The surface this binder covered was a stretch of helices on a DUF892 family protein from a Bacteroidota bacterium. One side of the patch was crowded with acidic side chains, while the other mixed acids with lysines, arginines and small polar residues. The binder was a helical miniprotein of 83 residues.

The target sequence was: MPKMNSLKDLFEDQLRVLFYSEKELKKVLSDVISQSSSDELKDALEEHLDETNSQIERLEEVFEKLDINAEVKKSTAMDGIVDEIEEIINEDAKPGVKDAAIISEIQKALHFKIACYGTLKTYARLLEYDDVVSLMRETVTEEKNSDKRFTEISEGVNQEAV

The starting binder was: MPLTQQSFYPLFKKARKNPKVRKALRKALVIFTQMAEGDPDGEFPGGDYTDDDLRRRIMDAAAKMLSPEDFAIFARDILPYFQ

Here is the predicted structure of the unmutated complex.
Amino acid sequence: MPKMNSLKDLFEDQLRVLFYSEKELKKVLSDVISQSSSDELKDALEEHLDETNSQIERLEEVFEKLDINAEVKKSTAMDGIVDEIEEIINEDAKPGVKDAAIISEIQKALHFKIACYGTLKTYARLLEYDDVVSLMRETVTEEKNSDKRFTEISEGVNQEAV
Amino acid sequence: MPLTQQSFYPLFKKARKNPKVRKALRKALVIFTQMAEGDPDGEFPGGDYTDDDLRRRIMDAAAKMLSPEDFAIFARDILPYFQ
């Protein structure tokens, strides 16, 4: 069992897991973009990569504000999503079908992040870390906007893949 | 026509070559979303805003994020779409 005695310890533990997760997702996004076919999907993925970079910087700001070491902690959950992403982009599939699969996997990653950032926001509010609450809300908003965009793209991509 | 999230996508293309302006535009989209749709956590009670208030908040955020040179680009190329 982890040596977590307080909500503060849990917050810091989960912050490090999320820091790991963002960095691992970032590592695969360029390959995802190169393996996608739809120009609209490529545009959305490129903006998501830019968002991911900003979100990593925002996590670094959180570590600095709280005066704690910016360390990573492995996420088995994100590792699994990244493995699925890598499998899909290397699949020999029709371009429209591969695009649909890419969107599906990317939205799994977005919802993992929405859950994690939402949880950290709730913990930060109880810990009275007001600046951190605002930073977490910004990322949750970004991920929800991206999820909405990918859903809109998927409607056309999925129809064409039928 | 009312602004929507989709209204922002052409602006991202227009700012394609300036990463700092794109970052400020991403912040502008966050501000828009939180003001227009509300935030259940209570910082924005939701839905009720004026175009002037939105424009002012976007402009203030961009001014904090950007150099004077990049802010001038943002003001020239982006801000007119929030009139």
């Amino acid at each position: 069992m982890p040596k977590m005695n307080s909500l503060k310890d849990l917050f810091e533990d989960q912050l490090r897991v999320l820091f790991y997760s963002e960095k691992e997702l970032k590592k695969v996004l360029s390959d995802v973009i190169s393996q996608s076919s739809s120009d609209e999907l490529k545009d959305a993925l490129e903006e998501h990569l830019d968002e991911t970079n900003s979100q990593i910087e925002r996590l670094e700001e959180v570590f600095e504000k709280l005066d704690i070491n910016a360390e990573v902690k492995k996420s088995t959950a994100m590792d699994g999503i990244v493995d699925e992403i890598e499998e899909i982009i290397n699949e020999d599939a029709k371009p429209g079908v591969k695009d649909a699969a890419i969107i599906s996997e990317i939205q799994k990653a977005l919802h993992f992040k929405i859950a994690c950032y939402g949880t950290l926001k709730t913990y930060a509010r109880l810990l009275e870390y007001d600046d951190v609450v605002s930073l977490m809300r910004e990322t949750v908003t970004e991920e929800k906007n991206s999820d909405k965009r990918f859903t809109e793209i998927s409607e056309g991509v999925n129809q064409e893949a039928v | 026509m009312p602004l929507t999230q989709q209204s922002f996508y052409p602006l991202f293309k227009k700012a394609r070559k300036n990463p700092k302006v794109r970052k400020a535009l991403r912040k502008a989209l966050v501000i828009f979303t939180q003001m227009a749709e509300g935030d259940p956590d209570g910082e924005f009670p939701g839905g009720d805003y004026t175009d002037d208030d939105l424009r002012r908040r976007i402009m203030d955020a961009a001014a904090k994020m950007l150099s004077p040179e990049d802010f001038a680009i943002f003001a020239r190329d982006i801000l007119p779409y929030f009139q």

All the structures we will discuss were predicted, and every effect on binding was computed from those predictions rather than measured. Each variant was made from the best design so far, which I will call the parent, and was compared with it.

We begin with serine in place of Gln5, glutamine in place of Thr33 and asparagine in place of Gln34. Gln5, on the binder's first helix, had rested against the target's Asn145 and hydrogen-bonded to its backbone. On the second helix, Thr33 had packed against the target's Thr141 and Asn145, hydrogen-bonding to the latter, and Gln34 had hydrogen-bonded to Thr141. Together, the edits appeared highly detrimental to predicted binding, and the model could no longer place the binder reliably. Changing the reach of these polar side chains may have spoiled their fit, but no single edit could be blamed.

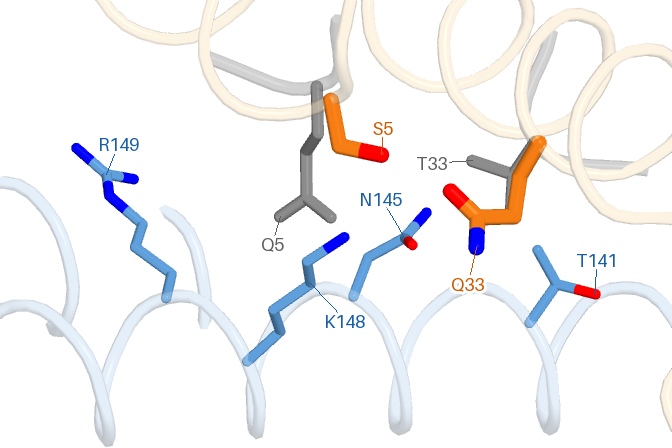
Glutamine at binder position 33 and serine at 5 are shown near the target's Thr141, Asn145, Lys148 and Arg149, with old side chains gray, new ones orange and target residues blue. Each close-up shows one of several predicted models, with close polar atoms joined by dashes; the text counts only contacts that most of the models share.

Next came arginine in place of Gln6, a first-helix residue that had hydrogen-bonded to the target's Glu152. With this edit, the modelled complex seemed more tightly bound. Arg6 formed a salt bridge with the same glutamate, so the gain probably came from giving an acid a positively charged partner instead of a neutral one. This variant became the parent.

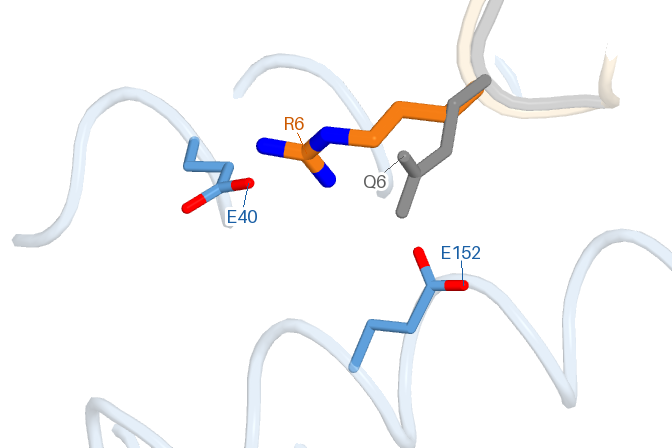
Arginine in place of Gln6 is shown with the target's Glu40 and Glu152.

Then we had histidine in place of Arg6, tyrosine in place of Arg22 and asparagine in place of Thr33. Arg6 had paired with the target's Glu152, Arg22 on the second helix with its Asp50, and Thr33 had sat against its Thr141 and Asn145. Carrying these edits, the binder was predicted to be much weaker than the parent, and its position on the target became uncertain. Removing the arginines was plausibly costly, although this variant could not separate that from the change at position 33.

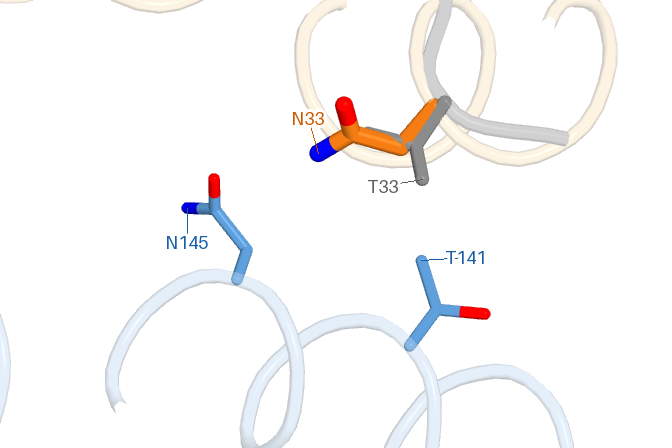
Asparagine in place of Thr33 is shown with the target's Thr141 and Asn145.

Near the binder's amino terminus, lysine went in place of Pro2, a loop residue with no lasting contact with the target. Relative to the parent, predicted binding persisted essentially unchanged. The lysine found no steady partner either, which suggested that extra positive charge did little without an acid in reach. The parent was kept.

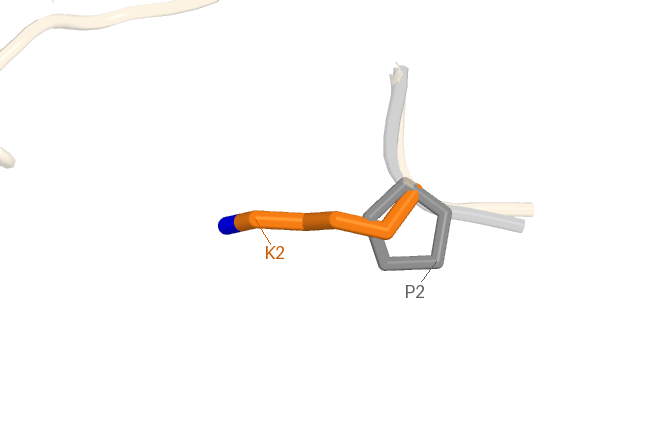
Lysine in place of Pro2 is shown, with no target residue near enough to draw.

Another variant put alanine in place of Lys20, which lay on the second helix and had no regular partner on the target. The model said this left the interface about as strong as before. The alanine also stayed clear of the target, and the edit was not carried forward from this variant.

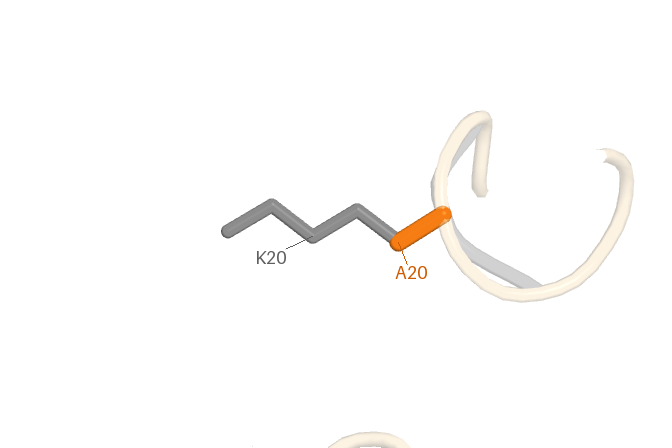
Alanine in place of Lys20 is shown, with no target residue close enough to include.

On the fourth helix came alanine in place of Glu69, which had not consistently touched the target. When this edit was introduced, the computed verdict for binding was no real change. Ala69 likewise made no steady contact, so the lost charge presumably mattered little to the interface. The parent stayed.

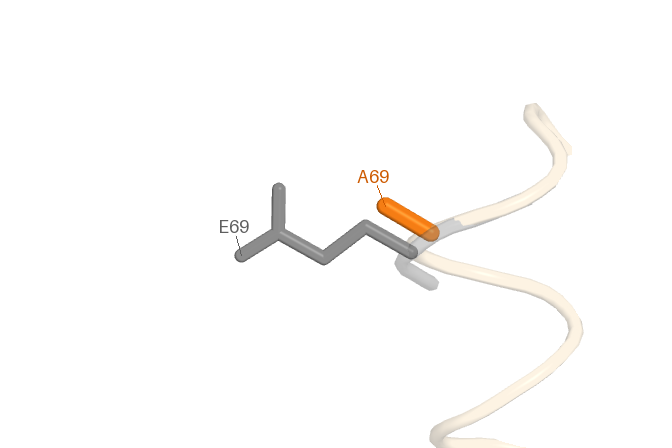
Alanine in place of Glu69 is shown, with no target residue in drawing range.

Now consider asparagine in place of Thr33 on its own. The threonine, you will recall, had packed against the target's Thr141 and Asn145 and hydrogen-bonded to Asn145. This edit appeared severely detrimental to predicted binding, leaving no dependable model of the complex. Asparagine can also make hydrogen bonds, but it lacks threonine's compact, branched shape and methyl group, so I would infer that shape mattered here. This edit alone could have accounted for the failure of the earlier combination containing it, and the glutamine variant fitted the same reading.

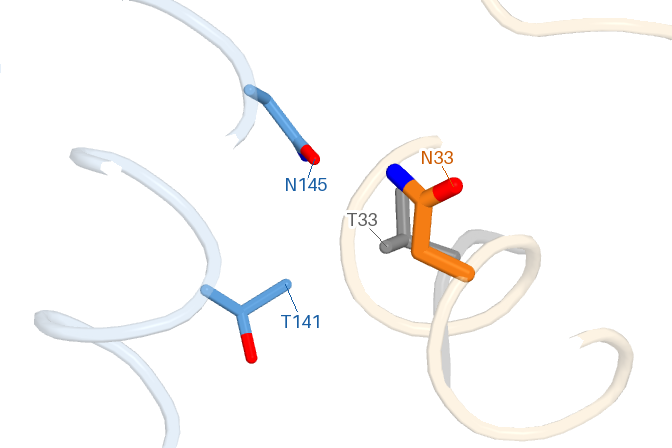
Asparagine in place of Thr33 is shown beside the target's Thr141 and Asn145.

Back on the first helix, aspartate went in place of Gln5, which had leaned on the target's Asn145 and hydrogen-bonded to its backbone. With this edit, the predicted complex seemed more loosely bound. Asp5 held no steady contact, and the neighbouring Arg6 lost its salt bridge to the target's Glu152. The shorter side chain probably could not reach, and its negative charge may have disturbed that pairing.

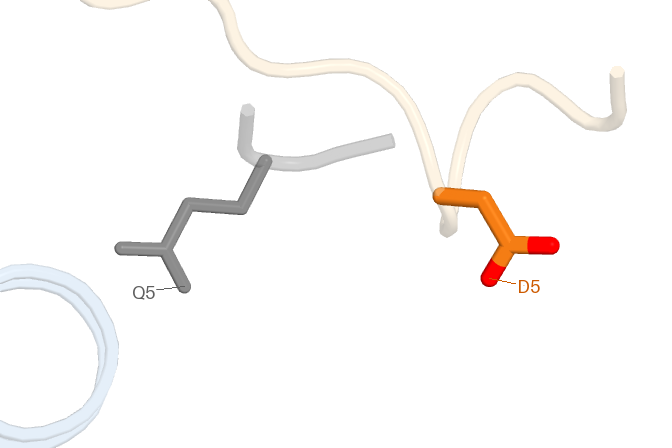
Aspartate in place of Gln5 is shown with the old binder laid onto the new pose and no target residue near enough to draw.

Then came histidine in place of Val30, a second-helix residue that had nestled among the target's Glu138, Thr141 and Glu142. Carrying this edit, the binder was expected to be far weaker than the parent. His30 still touched Glu138 and Thr141 but no longer Glu142, and the binder's Gln34 lost its hydrogen bond to Thr141. The likely explanation was that a bulky, polar ring fitted poorly in a space suited to a small nonpolar side chain.

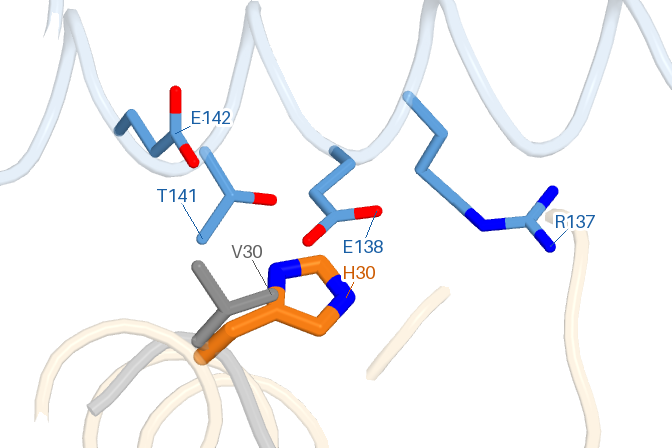
Histidine in place of Val30 is shown with the target's Arg137, Glu138, Thr141 and Glu142.

The next edit was tryptophan in place of Tyr9, whose ring on the first helix had lain against the target's Arg149. Relative to the parent, computed binding deteriorated. Trp9 still packed against that arginine, but its neighbours adjusted. The binder's Gln5 traded its hydrogen bond with the backbone of the target's Asn145 for one with the side chain and touched the target's Lys148, while Arg6 added packing against the target's Glu152. Those extra contacts evidently brought no net benefit, and the reason for the loss was unclear.

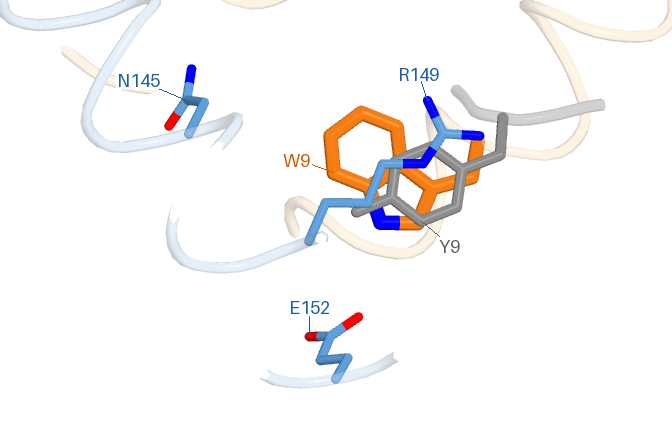
Tryptophan in place of Tyr9 is shown with the target's Asn145, Arg149 and Glu152.

A combination followed, with serine in place of Gln5, tryptophan in place of Tyr9 and tyrosine in place of Arg26. Gln5 had contacted the target's Asn145, and Tyr9 its Arg149. Arg26, on the second helix, had lain across the target's Asp50 and Glu51 and hydrogen-bonded to its Ser54. The model said these edits greatly weakened the interface, and it offered no trustworthy arrangement of the two proteins. The tryptophan had already been unfavourable alone, and taking an arginine from this acidic patch may have added to the cost.

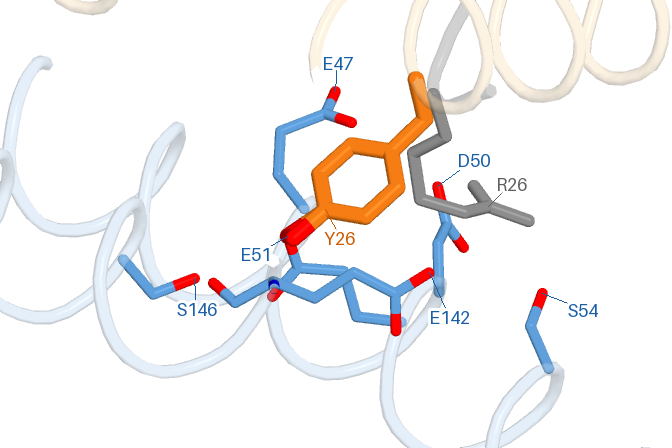
Tyrosine in place of Arg26 is shown with the target's Glu47, Asp50, Glu51, Ser54, Glu142 and Ser146.

We then had phenylalanine in place of Tyr9, removing just the hydroxyl from the ring that had rested on the target's Arg149. When this edit was introduced, the predicted verdict for binding was impairment. Phe9 kept the packing against Arg149, so the contacts did not explain the result. Since tryptophan also lacked the hydroxyl, that group may have mattered, although no hydrogen bond from it was identified.

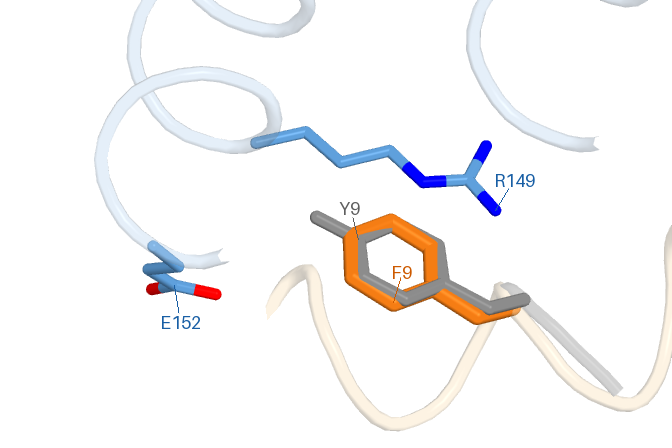
Phenylalanine in place of Tyr9 is shown with the target's Arg149 and Glu152.

Another variant combined methionine in place of Arg22, arginine in place of Gln34 and arginine in place of Asp41. Arg22 had formed a salt bridge with the target's Asp50, Gln34 had hydrogen-bonded to its Thr141, and Asp41, in a binder loop, had paired with its Lys121 and Arg125. These edits appeared detrimental to predicted binding. Met22 merely packed against the target's Glu47. Arg34 touched the target's Thr141 but also pressed against its Arg137, and Arg41 sat near its Arg125. The binder's Glu37 also lost its salt bridge to the target's Lys148. Lost ion pairs and repulsion between like charges probably both contributed, in unknown shares.

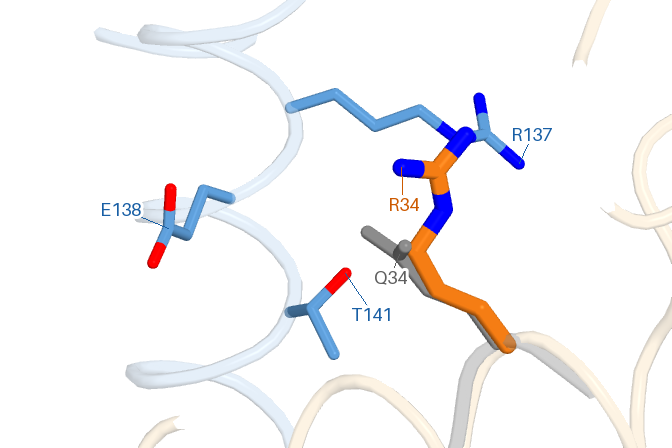
Arginine in place of Gln34 is shown with the target's Arg137, Glu138 and Thr141.

Along the second helix came glutamate in place of Lys23, leucine in place of Arg26 and tyrosine in place of Leu29. Lys23 had paired with the target's Glu57, Arg26 had contacted its Asp50, Glu51 and Ser54, and Leu29 had only grazed its Asn145. With these edits, the modelled complex seemed far more loosely bound, and no convincing placement emerged. Losing positive charge opposite the acidic patch was a plausible cause, but the larger side chain at 29 could have contributed too.

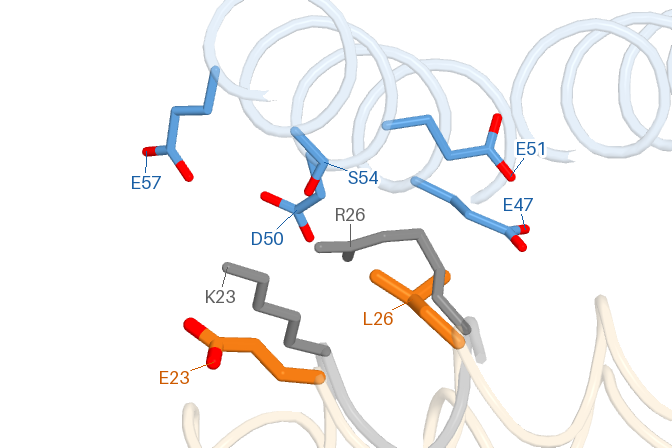
Leucine in place of Arg26 and glutamate in place of Lys23 are shown with the target's Glu47, Asp50, Glu51, Ser54 and Glu57.

Next were arginine in place of Gln5, isoleucine in place of Gln34 and glutamate in place of Asp77. The glutamines had hydrogen-bonded to the target's Asn145 backbone and Thr141, respectively, while Asp77, on the fourth helix, had no steady contact. Carrying these edits, the binder was predicted to be stronger than the parent. Arg5 lay along the target's Asn145 and Lys148 and formed a salt bridge with its Glu152. Ile34 packed against the target's Arg137, and Glu77 stayed out of contact.

The binder's loop changed partners as well. Asp39 gained a salt bridge to the target's Lys121 and Pro40 settled against its Arg137 and Val140, although Asp41 let go of its Arg125. The added charge pairing and nonpolar packing may both have helped, but no edit was isolated. All three were carried into the new parent.

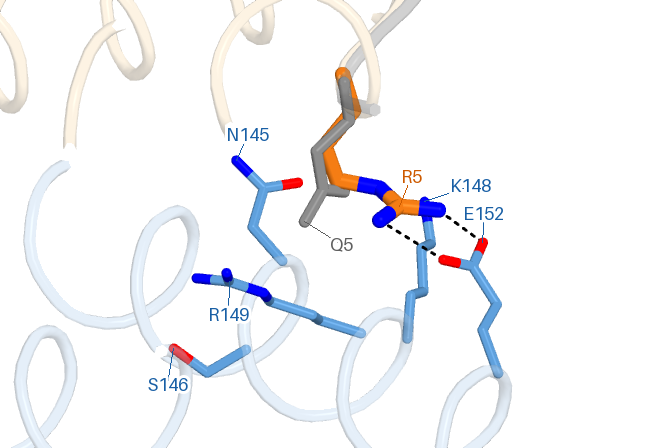
Arginine in place of Gln5 is shown with the target's Asn145, Ser146, Lys148, Arg149 and Glu152.

On this parent, alanine again went in place of Lys20, which still had no lasting contact with the target. Relative to the parent, predicted binding improved, and the edit was kept. Ala20 made no steady contact either, so the interface offered no explanation. Alanine does favour helices, but because the same edit had been neutral earlier, any benefit either depended on the background or reflected variation between predictions.

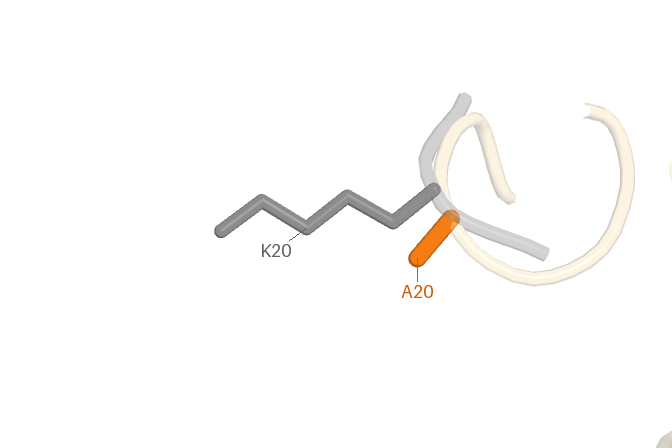
Alanine in place of Lys20 is shown, with no target residue close enough to draw.

Then came aspartate in place of Arg22, which in this parent had formed salt bridges with the target's Glu47 and Asp50. The model said this edit sharply weakened the interface. The salt bridges disappeared and Asp22 sat close to Asp50, probably turning attraction into repulsion. That agreed with the poorer predictions for the combinations that had put tyrosine or methionine here.

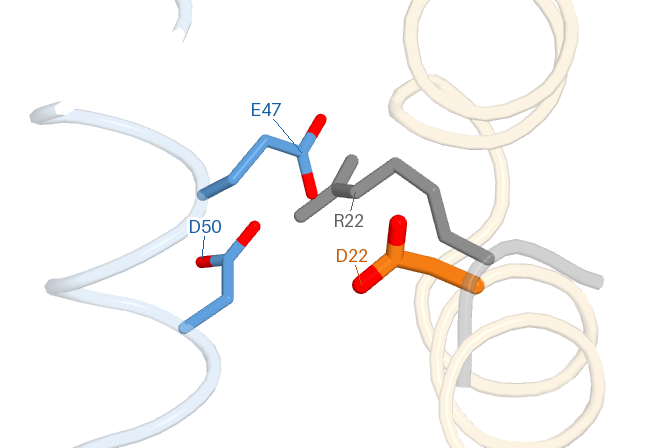
Aspartate in place of Arg22 is shown with the target's Glu47 and Asp50.

The best design overall was therefore the parent carrying Arg5, Arg6, Ala20, Ile34 and Glu77. It was predicted to bind far better than the starting design, with a confidently modelled interface.

Its sequence was: MPLTRRSFYPLFKKARKNPAVRKALRKALVIFTIMAEGDPDGEFPGGDYTDDDLRRRIMDAAAKMLSPEDFAIFAREILPYFQ

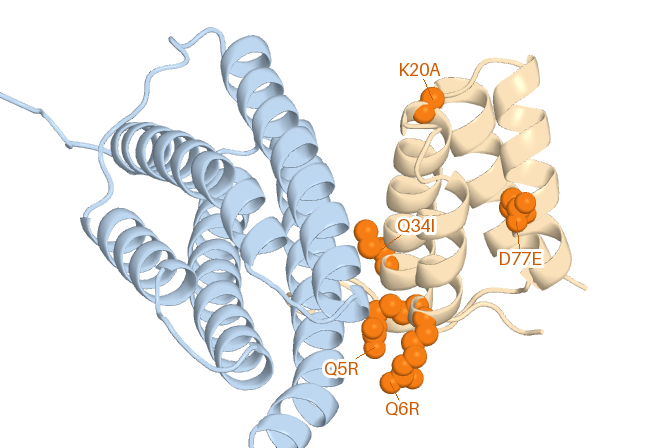
The whole final complex is shown with the target pale blue, the binder pale orange and the side chains that differ from the start as orange spheres.

So what did this target want from a binder? The predictions favoured positive side chains facing its acids: arginine at binder position 6 for the target's Glu152, with another at 5 in the best design, and arginine at 22 for the target's Glu47 and Asp50. The binder's Lys13, Arg16, Lys23, Arg26 and Lys27 extended that pattern, though none was tested alone. Opposite the target's basic residues the charges were reversed, with the binder's Glu37 meeting Lys148, and its Asp39, Asp41 and Glu43 meeting the cluster of Lys121, Arg125 and Arg137.

Between the charged regions, the predictions favoured a close fit: small, branched Val30 and Thr33 on the binder around the target's Thr141, and tyrosine specifically at binder position 9 against the target's Arg149. Isoleucine at 34 accompanied a gain without being shown to cause it. The changes to avoid, by these predictions, were aspartate at binder position 5 or 22, a bulky ring at 30, an amide at 33, another aromatic at 9, and probably positive charge at 34 or 41, where it faced the target's own arginines.